Side-chain changes in a minibinder against a glyoxalase-like domain-containing protein

The target was a glyoxalase-like domain-containing protein: MASLHSLSITFDCLDVETQSLFWAELLGAEIDDGANEFVASIGGIHSGESPTPGMLFLKVDDHVETKNPLHIDLDDPHYPADVDRAIALGATKVGSFDEFGIEWTTLRDPEGYVFDIGRRKQN

The starting binder was: SEEEARRKRERLLEQALAMLRERYGKEPVIIARKGPEGLLVEVEVDGRRYAVAFNGDVAFLYSLTPDGDERPFMFSLN

Structure prediction before any mutation:
Amino acid sequence: MASLHSLSITFDCLDVETQSLFWAELLGAEIDDGANEFVASIGGIHSGESPTPGMLFLKVDDHVETKNPLHIDLDDPHYPADVDRAIALGATKVGSFDEFGIEWTTLRDPEGYVFDIGRRKQN
Amino acid sequence: SEEEARRKRERLLEQALAMLRERYGKEPVIIARKGPEGLLVEVEVDGRRYAVAFNGDVAFLYSLTPDGDERPFMFSLN
């Protein structure tokens, strides 16, 4: 269909290895071949052959306050058990919420980027 | 081979520099090469910093400049 899609979620990383391993373990995914201290990816993003969104981790010297925030939402039918697992892997809990028929926990990954793990309430 | 990979990385770097040259109308300047085989190349053009990172046969061109004024750019090159 569309020819101009962003097929990846790109992270500016102070530590590419730490960031890529955190997300790979949390999502149950493997880091693509060819990873090094400057660049890593999940989901085969550098091949250009898959339409599946992926993750790209790119080395930077520092973070800047004005960078657009990245917000990843994980729909997790086993919520809240995976929150504790995320913390054990290096995440920091920000807060938990229960609004609009959704319960979720907001966390920061090892580099401070915000993401949510949550579940839509059934019944 | 390592020699073929090195030649491809140089071609991809020249592609990245050409993209920046066309975008800004100015000649980009390489300001650093990092890692044992230069797997990260930092470039400056028009007061902005960019990186070219190599993952095997692929290069990623992306902005290192603060985003206060501009969205970062990322392009994969093959």

All structures and all shifts in binding were computed, and none was confirmed by measurement.

1. The first candidate had methionine in place of binder Asn55, a third-strand residue that lay against target Gly34 and Val39. Its predicted grip was far tighter than that of the starting design, and it became the reference, the design on which subsequent changes were made. Methionine kept both contacts and added target Ala40 and Ser41 as the binder shifted. Its longer, flexible, nonpolar side chain probably covered this patch more fully.

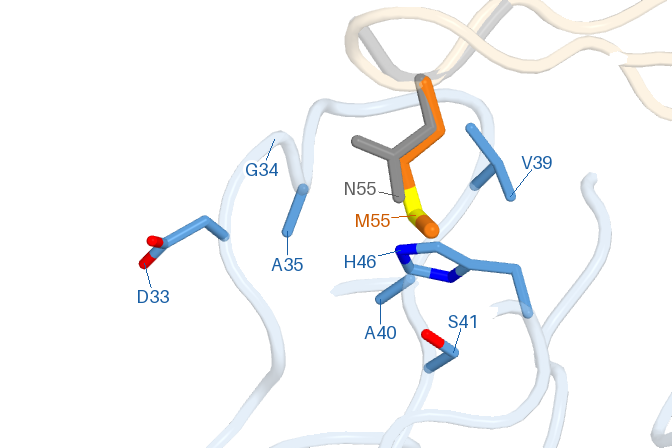
Methionine (orange) in place of binder Asn55 (gray), with target Gly34, Val39, Ala40 and Ser41 in blue. Each close-up shows one of several predicted models, with close polar atoms joined by dashes; a bond that most other predictions lack is treated as absent in the text.

2. Glutamine replaced binder Leu40, beside target Phe38, and tyrosines replaced binder Met55, on the target's Gly34 patch, and Phe60, on target Val39, Ile45 and Leu56. The modelled complex appeared less stable than the reference. The binder moved, and its Tyr55 hydrogen-bonded to the backbone of target Asp32 and Ser41. Such bonds may not have repaid the cost of burying polar groups.

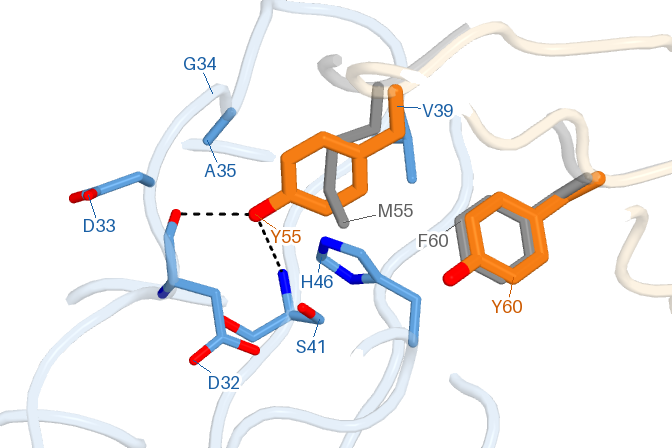
Tyrosines in place of binder Met55 and Phe60, with target Asp32, Val39 and Ser41.

3. Leucine replaced binder Phe60, methionine replaced Leu64, which grazed target Val60, and lysine replaced Pro72, which rested on target Thr10 and Leu56. Predicted binding strength was lower than for the reference. In a shifted pose, the lysine paired with target Asp12 but lost the proline's packing, possibly a poor exchange.

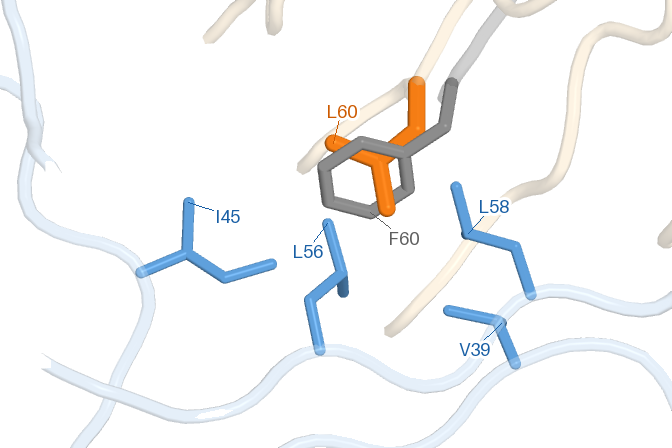
Leucine in place of binder Phe60, with target Val39, Ile45, Leu56 and Leu58.

4. Arginine replaced binder Ala53, on target Val39; leucine replaced Tyr62, which met target Leu58 and hydrogen-bonded to the Lys59 backbone; and alanine replaced Pro66, on target Val64. The computed grip was far looser. The binder shifted, the leucine only brushed target Leu58, and the alanine made no lasting contact. The arginine's new backbone hydrogen bonds apparently could not compensate.

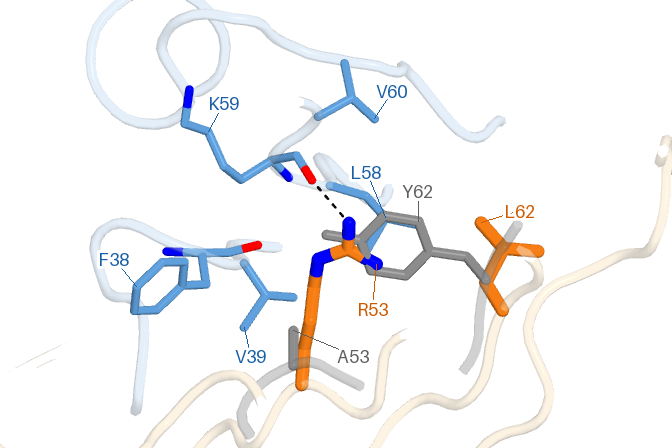
Arginine and leucine in place of binder Ala53 and Tyr62, with target Phe38, Leu58 and Lys59.

5. Leucine replaced binder Phe54, whose backbone bonded to target Asn36, while alanine replaced Met55, on target Val39, and arginine replaced Tyr62, on target Leu58. The complex was predicted to be far less stable than the reference. No reliable binding arrangement emerged, so contacts could not explain the result.

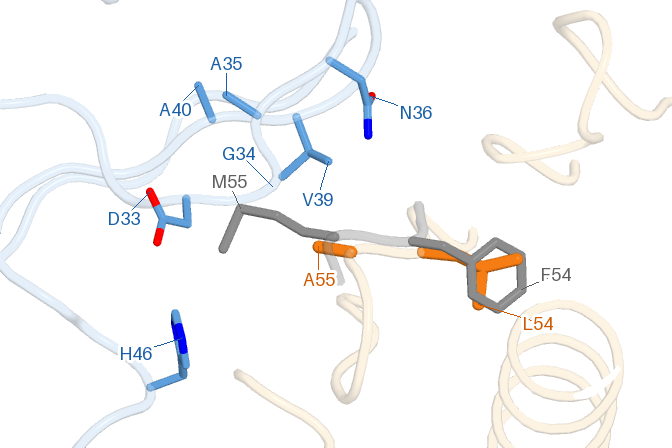
Alanine and leucine in place of binder Met55 and Phe54, overlaid on the reference pose near target Asn36 and Val39.

6. Aspartate replaced binder Glu42, near the like charge of target Asp61, while glutamine and lysine replaced Glu70 and Arg71, loop residues without lasting target contacts. Predicted binding strength was higher, and this candidate became the reference. The glutamine met target His71 and Val114, and the lysine formed a salt bridge with target Asp73 while lying against Trp104 and Asp116. Removing a negative charge probably helped the loop settle beside these acidic residues.

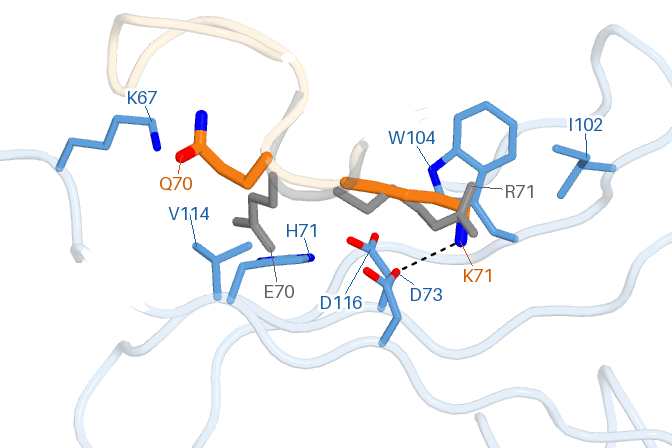
Lysine and glutamine in place of binder Arg71 and Glu70, overlaid in the candidate's pose with target His71, Asp73 and Trp104.

7. Asparagine replaced binder Gln15, which had no lasting contact; leucine replaced Arg23, which met target Phe97 and paired with Glu99; and methionine replaced Phe73, on target Ile102 and Trp104. The modelled grip was far looser. Leucine kept the packing but could not form the salt bridge, and methionine only grazed target Trp104. Either loss may have contributed.

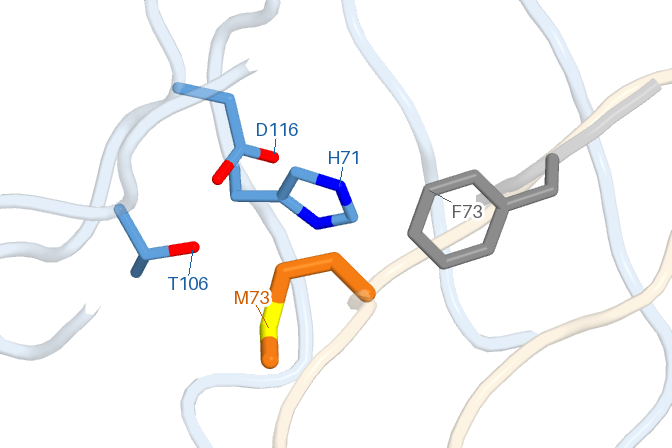
Methionine in place of binder Phe73, overlaid in the candidate's pose with target His71, Thr106 and Asp116.

8. Isoleucine replaced binder Leu39, on target Asn36 and Phe38; valine replaced Tyr62, on target Leu58 and Lys59; and methionine replaced Gln70, on target His71 and Val114. The computed complex appeared far less stable than the reference, and the binder could not be placed with confidence. Losing the tyrosine was again a plausible cause, though it was not isolated.

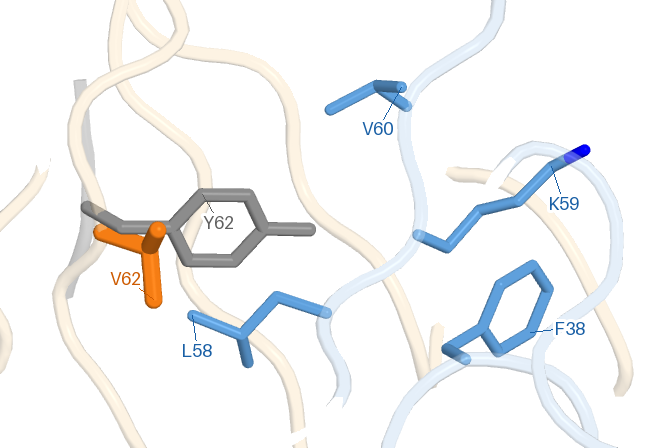
Valine in place of binder Tyr62, overlaid on the reference pose near target Leu58 and Lys59.

9. Aspartate replaced binder Glu22, which grazed target Phe100; proline replaced Leu64, which skimmed target Val60; and leucine replaced Phe73, on target Ile102 and Trp104. Predicted binding strength was far lower. A backbone hydrogen bond formed between the proline and target Asp61, but the binder shifted and lost packing at target Lys67, His71, Phe97 and Ile102. These scattered losses probably outweighed the local gain.

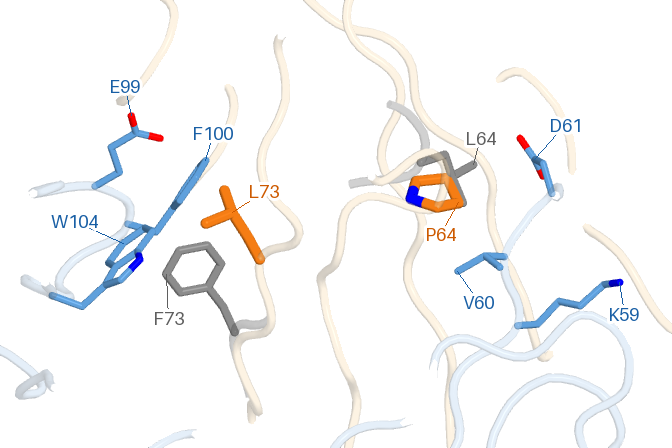
Proline and leucine in place of binder Leu64 and Phe73, overlaid in the candidate's pose with target Asp61 and Trp104.

10. The sole change was tryptophan in place of binder Leu64, a loop residue lightly touching target Lys59, Val60, Val64 and Lys67. The predicted grip was far looser. Tryptophan settled against target Val60 and Asp61, but the binder moved and its helix lost contacts with target Phe97, Glu99 and Phe100. Accommodating the large ring seemingly disturbed another part of the interface.

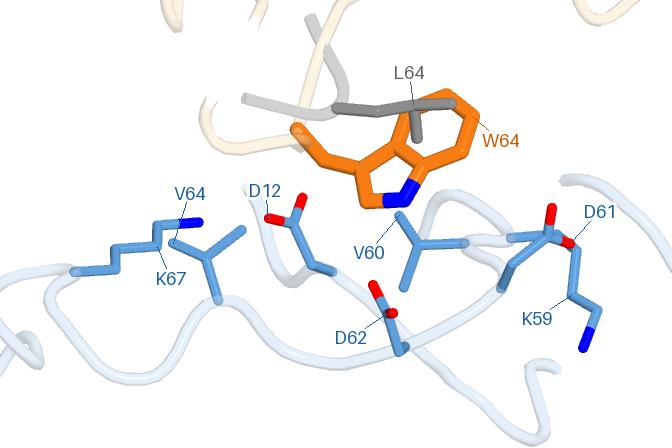
Tryptophan in place of binder Leu64, with target Val60, Asp61 and Lys67.

11. Leucine replaced binder Met55, on the target's Gly34 patch; aspartate replaced Pro66, on target Thr66 and Lys67; and phenylalanine replaced Gln70, on target His71 and Val114. The modelled complex appeared far less stable. Leucine did not reach target Ala40 or Ser41, neither new loop residue held a contact, and binder Lys71 lost its salt bridge, suggesting that the loop had loosened.

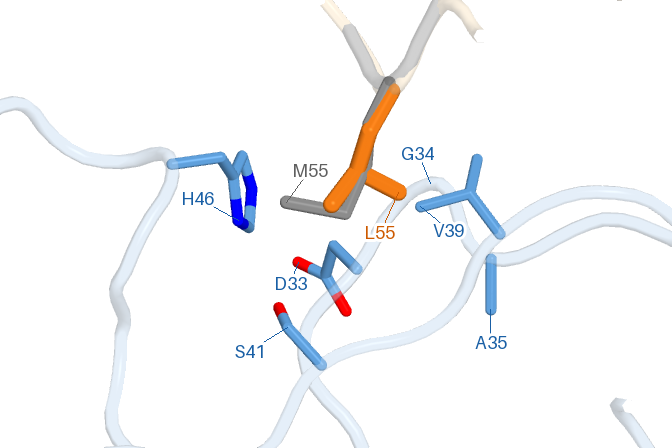
Leucine in place of binder Met55, overlaid in the candidate's pose with target Gly34, Val39 and His46.

12. This candidate had only glutamate in place of binder Gln70, which lay against target His71 and Val114. Computed binding strength was lower than for the reference. Glutamate merely brushed the histidine. Because the two side chains are nearly the same size, charge was the likely cause, perhaps through repulsion by target Asp73 and Asp116.

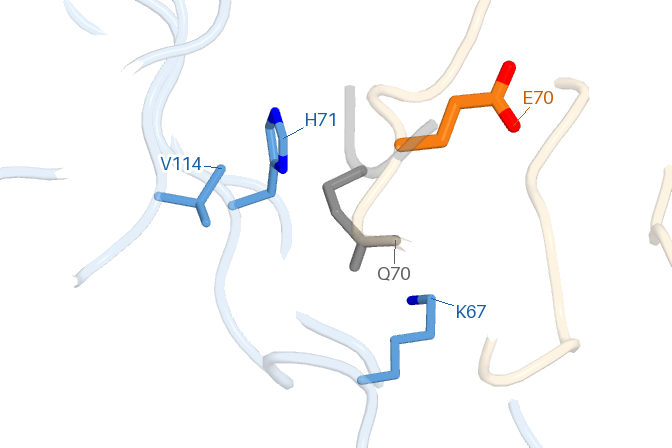
Glutamate in place of binder Gln70, with target Lys67, His71 and Val114.

13. Threonines replaced binder Leu40 and Ala53, on target Phe38 and Val39 respectively, and serine replaced Gln70, on target His71 and Val114. The predicted grip was far looser. Both threonines kept their partners, while position 70 gained a backbone hydrogen bond to the histidine but lost its packing. Small polar side chains probably suited these largely nonpolar contacts poorly.

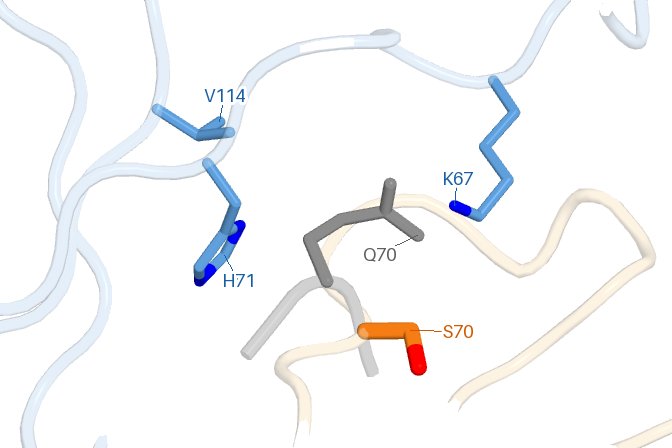
Serine in place of binder Gln70, with target Lys67, His71 and Val114.

14. Isoleucine replaced binder Ala18 and valine replaced Ile30, neither in lasting contact, while isoleucine replaced Phe73, on target Ile102 and Trp104. The modelled complex appeared more stable and became the reference. Binder Ile73 lay against target Phe100 and Trp104, and the other two positions still made no lasting contact. A branched side chain that favors strands may have suited position 73, although the changes were not separated.

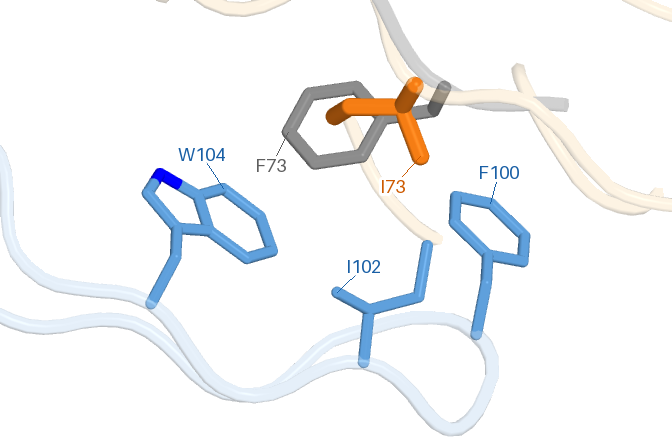
Isoleucine in place of binder Phe73, with target Phe100, Ile102 and Trp104.

15. Arginines replaced binder Gln15, which grazed target Phe100, and Asp69, which grazed target Phe97 and Trp104, while alanine replaced the noncontacting Ile18. Predicted binding strength was far lower. Binder Arg69 met target Phe97 and paired with Glu99, but the binder's Met19, Pro66 and Phe75 each lost packing. The salt bridge may have come at their expense.

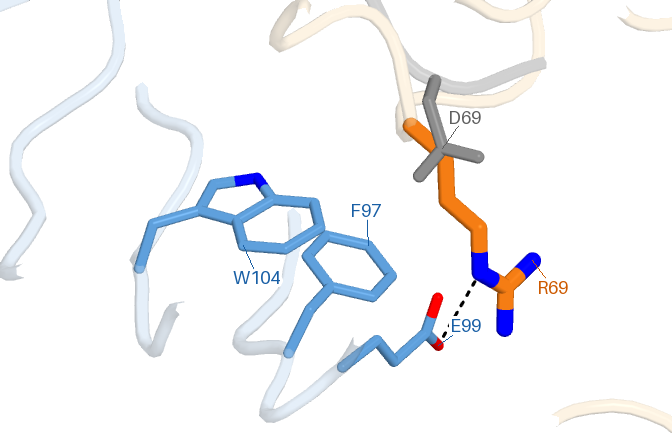
Arginine in place of binder Asp69, with target Phe97, Glu99 and Trp104.

16. Methionine replaced binder Gln15, near target Phe100; arginine replaced the noncontacting Glu22; and serine replaced Thr65, which brushed target Lys67. The computed grip was about the same, and the reference was kept. Methionine packed against target Phe100 while binder Ile73 lost that contact, so gains and losses plausibly cancelled.

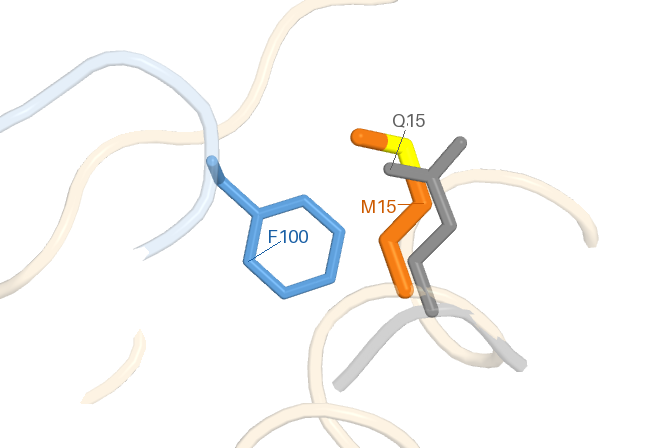
Methionine in place of binder Gln15, with target Phe100.

17. Glutamate replaced binder Ala16, which grazed target Phe100, and alanines replaced Gly56, which grazed target Gly34, and Pro66, on target Thr66 and Lys67. The modelled complex appeared far less stable. Binder Ala66 scarcely reached the proline's partners, the pose shifted, and binder Lys71 lost its salt bridge. The rigid proline may have held this loop in shape.

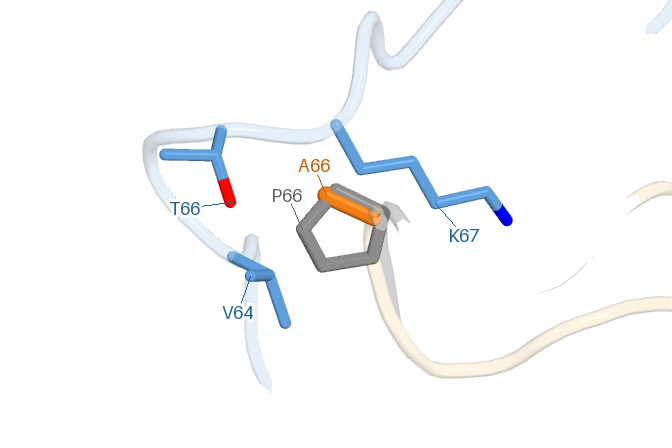
Alanine in place of binder Pro66, with target Val64, Thr66 and Lys67.

18. Asparagine replaced binder Met55, on the target's Gly34 patch; arginine replaced Lys71, paired with target Asp73; and phenylalanine replaced Ile73, on target Phe100 and Trp104. Predicted binding strength was far lower than for the reference. These restored starting residues lost the salt bridge and packing against target Ala35, Ala40, Phe100 and Asp116, which together probably explained the decline.

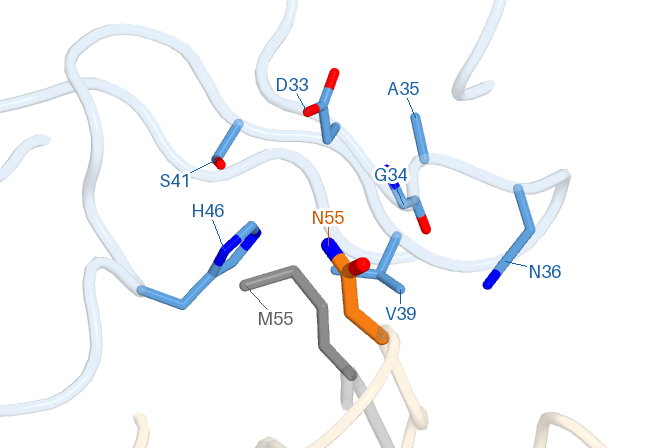
Asparagine in place of binder Met55, with target Gly34, Ala35 and Val39.

The best design was candidate 14, predicted to bind far more strongly than the start. It carried Met55 from candidate 1, Asp42, Gln70 and Lys71 from candidate 6, and its own Ile18, Val30 and Ile73.

Its sequence was: SEEEARRKRERLLEQALIMLRERYGKEPVVIARKGPEGLLVDVEVDGRRYAVAFMGDVAFLYSLTPDGDQKPIMFSLN

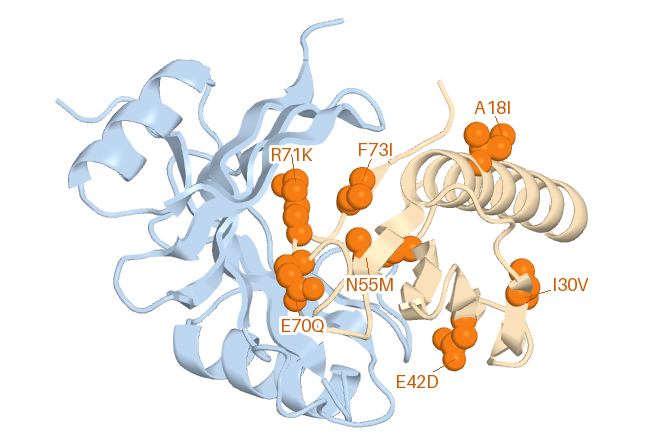
The final complex, with the target pale blue, the binder pale orange and side chains differing from the start as orange spheres.

The predictions favored a binder that engaged several target patches at once. Around target Phe38, Val39, Leu56 and Leu58, they favored largely nonpolar binder strands bearing Leu39, Leu40, a small Ala53, a long Met55, and aromatic Phe60 and Tyr62, the last also supplying a hydrogen bond. In the binder's loop they favored rigid Pro66, neutral Gln70, Pro72, and Lys71 opposite target Asp73. The target's aromatic patch of Phe97, Phe100 and Trp104 was covered by binder Met19, Arg23, Ile73 and Phe75.

Only the preferences for Met55 over asparagine, Leu64 over tryptophan and Gln70 over glutamate rested on single changes; the others were inferred from combinations or contacts. The predictions disfavored bulk at binder position 64, negative charge at 70, removal of Tyr62 or Pro66, and new polar bonds gained at the cost of existing packing.